The target, an ArsR family transcriptional regulator from Heliorestis: MKDQELLQILRAVADESRLKILRTLEKRELCNCEITDVFSLRQSTVSHHLKILAEAHLITVRKEGKWNYYQLNHSTLEQLGPSLLQYVSAQIEEKPLCTREC

The starting design, a 92-residue minibinder: DDELDEDELDDEELAEFVRVARAALRLHRSARSSREKITIIGAFYLYALYRARSASSPESARRLRRLAARVFRRFAADGDDEVRSFIRLLMS

Computed backbone of the complex, before any changes:
């Protein structure tokens, strides 16, 4: 996973409302109106959150007629654990490149 | 720390979870701001949610959720009031 992609994910998950949206999507698909109702959010706030989540590739959309249904992007979620482990390894070592030491 | 020792786990699914949890706790302790700490907590929350969903059995899912709860208590203990408020709202 590229650094910019991980940064987008990190920014997307640093918000209580977005994490609660993701928690609900873990259980089932939701459309915009359901998200507005469940979380008592303004429609513009919901659209903003969904845009951030989609740009981070955490959700995808399935169109059915005039309705948009949102669901978790399992491909992205499968990479989250490995990406966190890799990031920590880089931070812990802060290591010189082998070529620089040689 | 004591409860996150992966060497005592006989389940690879739980051992992987402990490795990621230890990484997240280390990042959280190293973070310089409440915003950075909240970012790490959010990432771990999503990871834990996904791992419990994809657990090999309902029993494994329950054990993962219990481990996650211990990790969130550690985040709260290591954080400030802003961090604890964020965790409280997530768990509500």
């Amino acid at each position: 996973m590229k650094d910019q992609e991980l940064l987008q994910i990190l920014r997307a998950v640093a918000d209580e409302s977005r994490l609660k949206i993701l928690r609900t999507l873990e259980k089932r698909e939701l459309c915009n109106c359901e998200i507005t109702d469940v979380f008592s959010l303004r429609q513009s706030t919901v659209s903003h959150h969904l845009k951030i989540l989609a740009e981070a590739h955490l959700i995808t959309v399935r169109k059915e007629g005039k309705w948009n249904y949102y669901q978790l992007n399992h491909s992205t979620l499968e990479q989250l654990g490995p990406s966190l482990l890799q990031y920590v390894s880089a931070q812990i070592e802060e290591k010189p490149l082998c070529t620089r030491e040689c | 720390d004591d409860e996150l020792d992966e060497d005592e786990l006989d389940d690879e699914e739980l051992a992987e979870f402990v490795r990621v949890a230890r990484a997240a706790l280390r990042l959280h302790r190293s973070a310089r701001s409440s915003r950075e700490k909240i970012t790490i907590i959010g990432a771990f929350y999503l990871y834990a949610l996904y791992r419990a969903r994809s657990a090999s059995s309902p029993e494994s899912a329950r054990r993962l959720r219990r481990l996650a709860a211990r990790v969130f208590r550690r985040f709260a203990a290591d954080g400030d009031d802003e961090v604890r408020s964020f965790i409280r709202l997530l768990m509500s």

The site joins two mostly helical stretches of the target, Leu10 to Glu26 and His74 to Ile92. It is rich in leucines, with charges at Glu16, Lys20, Arg23, Glu26 and Glu78, and the binder meets it with helices 2, 3 and 5. All structures and binding effects here are computed, not measured.

## Isoleucine 38 to tyrosine

With tyrosine replacing isoleucine 38, the binder should bind far less avidly than the starting design, our first baseline. The isoleucine, on helix 3, rests against target Ala14, whereas tyrosine only grazes Val13 and Leu19. The ring is probably too large for this spot.

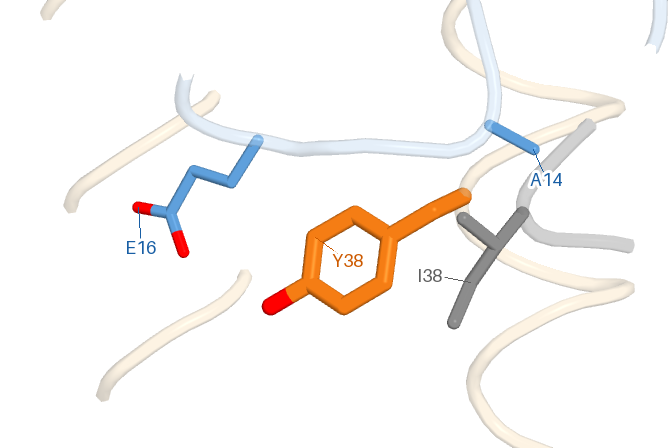
Isoleucine 38 (gray) to tyrosine (orange), with target Ala14 and Glu16 in blue. Throughout, dashed lines are the polar contacts of just the one model drawn; the description keeps to bonds found in a majority of the models.

## Leucine 46 to arginine

The leucine 46 to arginine mutant is predicted to bind much less tightly. The leucine reaches from helix 3 into target Leu22, Leu58, Leu77 and Leu80. The mutant cannot be placed reliably, presumably because burying a charge among leucines costs too much.

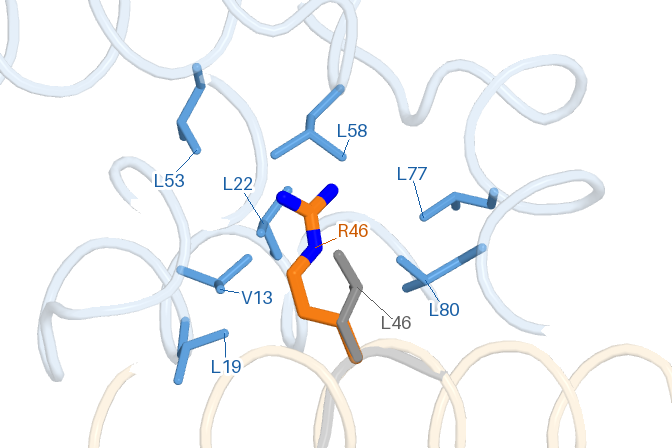
Leucine 46 to arginine, overlaid on the baseline pose, with target Leu22, Leu58, Leu77 and Leu80.

## Alanine 23 to glycine

Changing alanine 23 to glycine makes the modelled grip far looser. Alanine's methyl sits against target Val88, which glycine hardly reaches. Glycine may also destabilize binder helix 2.

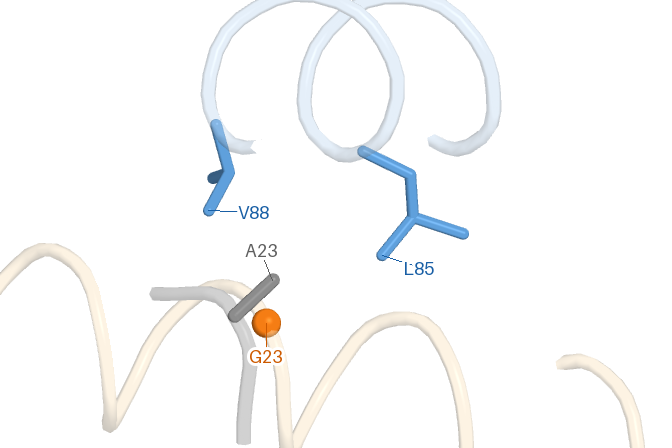
Alanine 23 to glycine, with target Leu85 and Val88.

## Leucine 27 to proline

Mutating leucine 27 to proline is expected to impair binding severely. Its contacts with target Tyr87 and Val88 disappear, the pose shifts, and binder Arg26 leaves target Ile92. Proline lacks a backbone amide hydrogen and likely distorts helix 2.

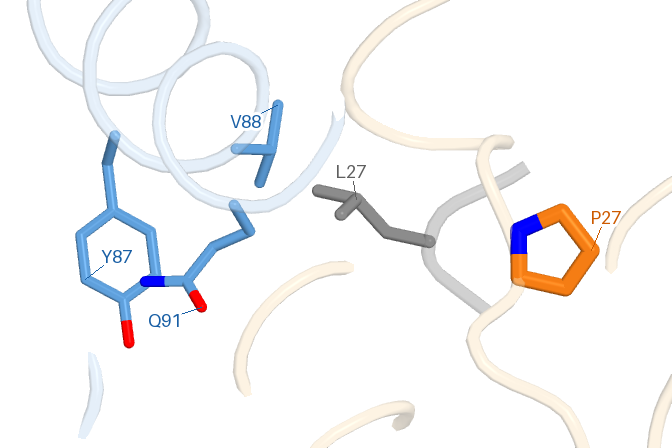
Leucine 27 to proline, with target Tyr87, Val88 and Gln91.

## Leucine 49 to arginine

The binder with leucine 49 changed to arginine should bind more avidly, and it becomes the baseline. Both side chains extend from helix 3 along target Arg23 and Glu26, but arginine adds a salt bridge to Glu26. That apparently outweighs the like charge of Arg23 nearby.

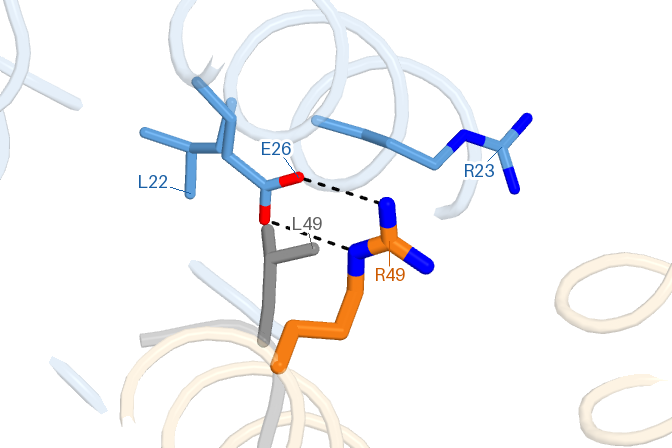
Leucine 49 to arginine, with target Leu22, Arg23 and Glu26.

## Positions 27, 30, 43 and 49

A mutant combining leucine 27 to alanine, serine 30 to asparagine, alanine 43 to arginine and arginine 49 to leucine is predicted to bind far less tightly than the baseline. Binder Arg43 reaches target Leu6, Leu84 and Tyr87, and the pose moves. Binder Ala27 loses target Val88 while gaining a backbone hydrogen bond to Gln91, which binder Asn30 merely brushes. The salt bridge to target Glu26 also goes, a likely cost, though the blame cannot be divided.

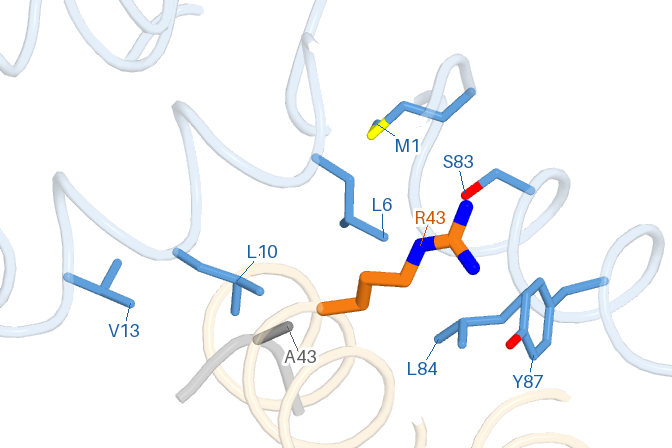
Alanine 43 to arginine, with target Leu6, Leu84 and Tyr87.

## Arginine 26 to lysine

With arginine 26 changed to lysine, the computed grip is about the same, so arginine stays. Contact moves from target Ile92 to Val88, suggesting that either long side chain can lie along this nonpolar patch.

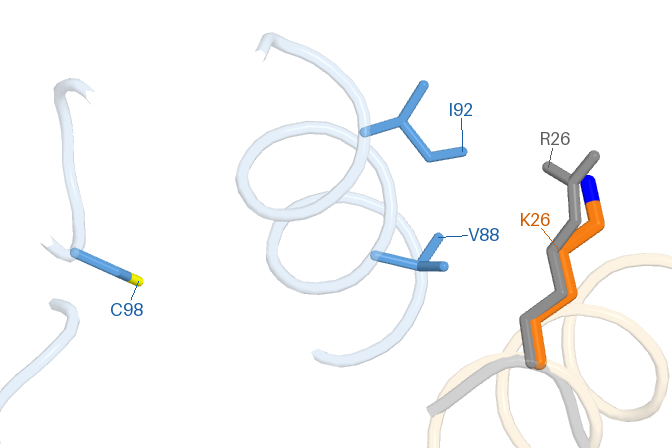
Arginine 26 to lysine, with target Val88 and Ile92.

## Arginine 35 to glutamine

Introduced alone, arginine 35 to glutamine is expected to impair binding. This helix 3 arginine hydrogen-bonds to the backbone of target Ala14 in the starting design but has no stable partner in the current baseline. Glutamine only skims Ala14, and the contacts don't explain the loss.

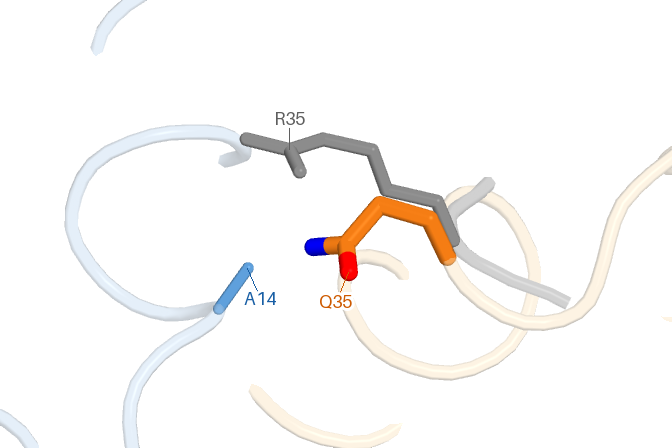
Arginine 35 to glutamine, with target Ala14.

## Positions 46, 50, 86 and 90

A binder carrying leucine 46 to isoleucine, tyrosine 50 to aspartate, phenylalanine 86 to tryptophan and leucine 90 to serine should bind far less avidly. Binder Ile46 trades target Leu80 for Leu19. Binder Asp50 hydrogen-bonds to target His74 but loses Glu78, which may repel it. On helix 5, Trp86 adds target Ala14, while Ser90 gives up close contact with target Leu19 and a backbone hydrogen bond to Arg23. Lost nonpolar surface is a plausible cause, but no mutation is isolated.

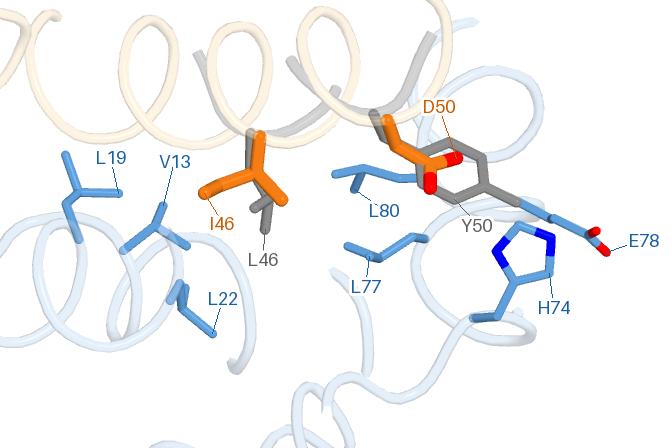
Leucine 46 to isoleucine and tyrosine 50 to aspartate, with target Leu22, His74, Leu77, Glu78 and Leu80.

## Positions 35, 47, 50 and 89

The mutant with arginine 35 to glutamine, tyrosine 47 to isoleucine, tyrosine 50 to phenylalanine and leucine 89 to arginine is predicted to bind more tightly, and all four mutations enter the baseline. Binder Arg89 keeps contact with target Glu16, adding a salt bridge to it and a backbone hydrogen bond to Lys20. Binder Ile47 still covers target Leu80 and Gly81. Binder Phe50 loses the hydrogen bond to target Glu78 but lies against His74, Leu77 and Glu78.

Binder Gln35 scarcely meets target Ala14. Since it is unfavorable alone, the gain probably comes from the other three, perhaps through the new charge pair.

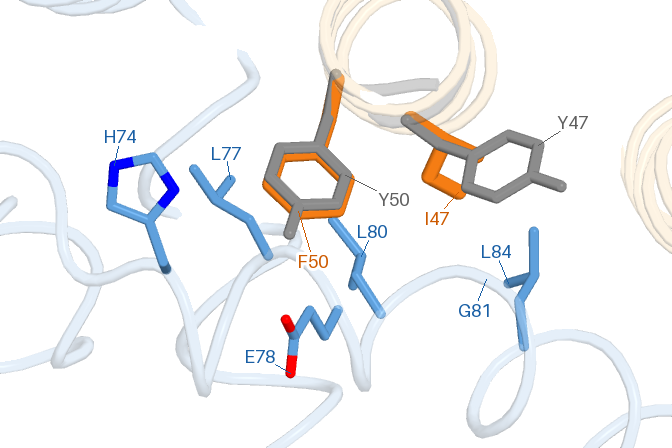
Tyrosine 50 to phenylalanine and tyrosine 47 to isoleucine, with target His74, Leu77, Glu78, Leu80 and Gly81.

## Positions 27, 35, 43 and 90

Together, leucine 27 to phenylalanine, glutamine 35 to serine, alanine 43 to asparagine and leucine 90 to alanine loosen the modelled grip. Binder Phe27 keeps target Tyr87 and Val88 but loses Leu84, and binder Ser35 has no lasting contact. Binder Ala90 meets target Glu16 in place of Leu19 and Arg23. A new hydrogen bond from binder Asn43 to the backbone of target Leu10 seems not to compensate, though the individual effects are unresolved.

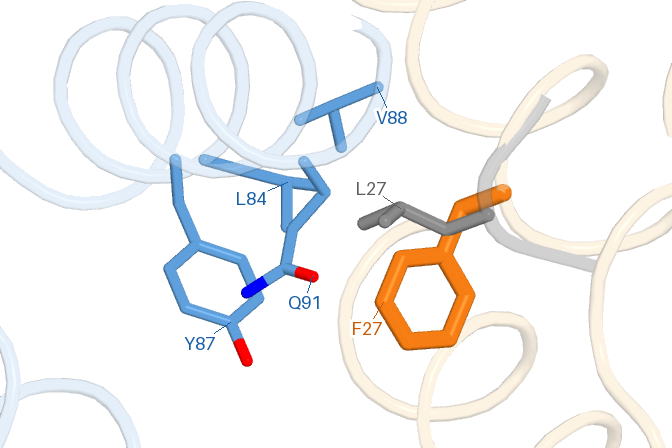
Leucine 27 to phenylalanine, with target Leu84, Tyr87 and Val88.

## Alanine 23 to asparagine

Changing alanine 23 to asparagine is expected to weaken binding. Both residues touch target Leu85 and Val88, so the cost may lie in pressing a larger, polar amide against hydrocarbon. Binder Arg19 also loses target Leu85. Taken with the glycine mutant, this suggests a space suited to a methyl group.

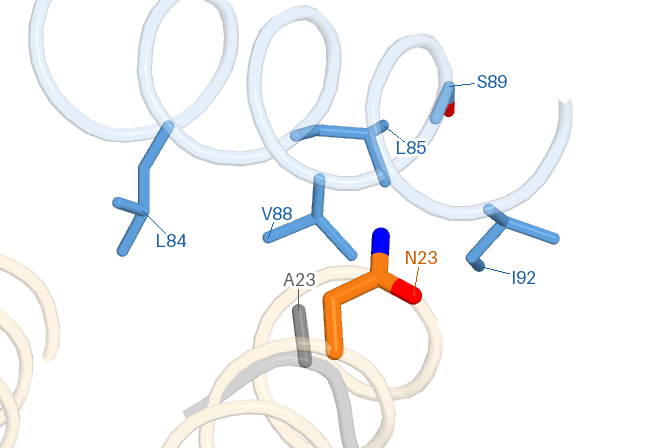
Alanine 23 to asparagine, with target Leu84, Leu85 and Val88.

## Serine 92 to glutamine

With serine 92 changed to glutamine, the binder should bind about as avidly as the baseline, which stands. Glancing contacts with target Lys20 and Arg23 give way to a backbone hydrogen bond to Arg23, probably worth little at a mobile chain end.

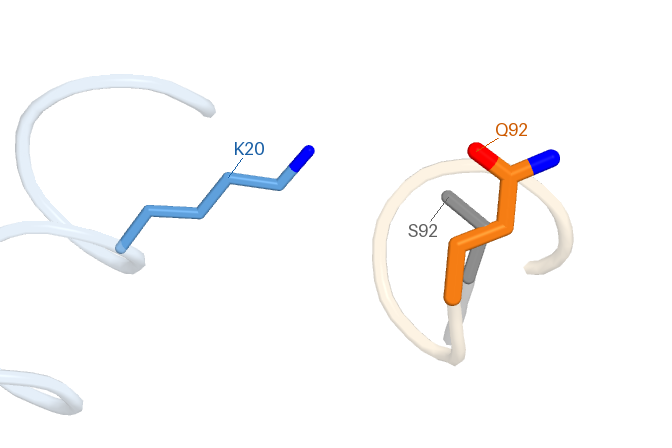
Serine 92 to glutamine, with target Lys20.

## Arginine 26 to methionine

The arginine 26 to methionine mutant is predicted to bind about as tightly and is not kept. Methionine settles against target Val88 and Ile92, which arginine only brushes in this baseline. As with lysine, the exact contacts here seem to matter little.

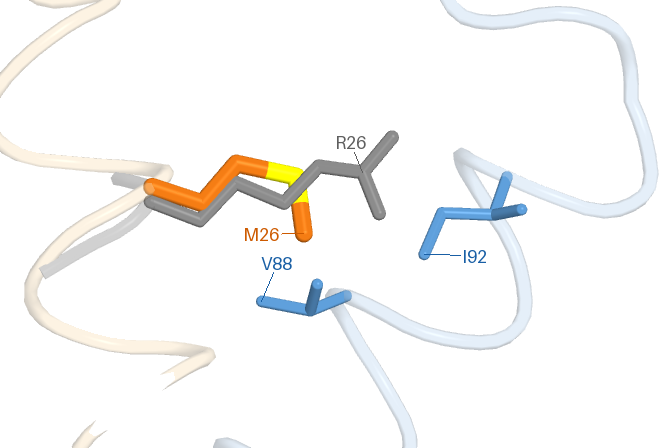
Arginine 26 to methionine, with target Val88 and Ile92.

## Glutamate 16 to aspartate

Changing the binder's glutamate 16 to aspartate leaves the computed grip essentially unchanged, and glutamate stays. The shorter side chain keeps the charge on helix 2 and loses only a marginal contact with target Pro82.

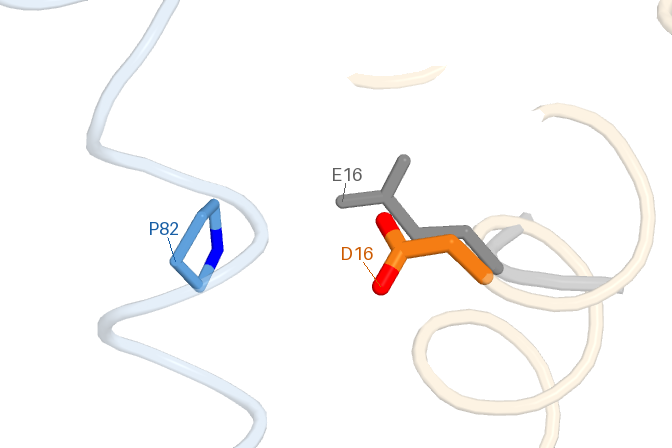
Binder glutamate 16 to aspartate, with target Pro82.

## Threonine 39 to alanine

Introduced into the baseline, threonine 39 to alanine is predicted to improve binding, and it is kept. Alanine retains target Leu10 and releases Ala14, while binder Ile38 regains target Ala14 and binder Phe86 regains target Leu19. A smaller, helix-favoring residue may let helix 3 seat better.

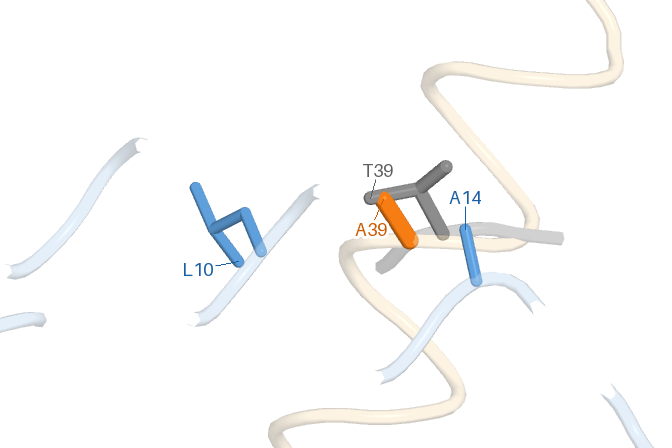
Threonine 39 to alanine, with target Leu10 and Ala14.

## The resulting design

This last mutant is the best overall, predicted to bind far better than the starting design: DDELDEDELDDEELAEFVRVARAALRLHRSARSSQEKIAIIGAFYLIARFRARSASSPESARRLRRLAARVFRRFAADGDDEVRSFIRRLMS

It carries the new residues Gln35, Ala39, Ile47, Arg49, Phe50 and Arg89. The interface is modelled with confidence, and binder Gln35 now hydrogen-bonds to the backbone of target Ala14.

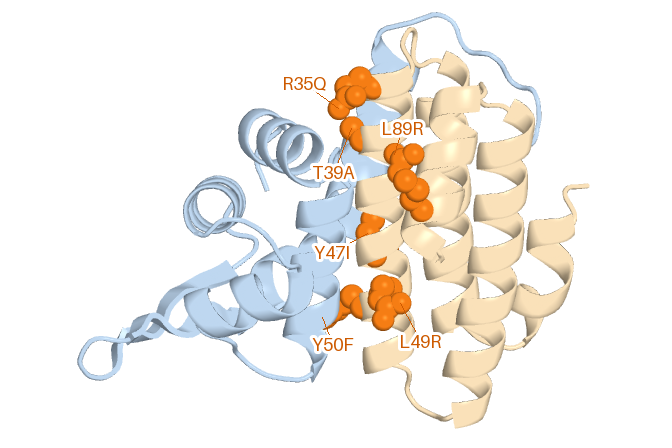
The final complex, with the target pale blue, the binder pale orange and side chains that differ from the start as orange spheres.

## What this target wants

The predictions favor a nonpolar center with well-matched side chains. On the binder, that means leucine at 46 among the target's leucines, isoleucine at 38 against Ala14, and leucine at 27 against Leu84, Tyr87 and Val88. Alanine is preferred at 23, facing target Leu85 and Val88, and at 39, facing Leu10. Binder Ile47, Phe50, Phe86 and Leu90 extend this surface, though those positions are varied only in combinations.

At the rim, the predictions favor arginines opposite the target's glutamates: position 49 with Glu26 and, less certainly, 89 with Glu16. Binder positions 16, 26 and 92 tolerate the changes tried. The models argue against a charge at 46, a bulky ring at 38, glycine or a polar amide at 23, and proline at 27.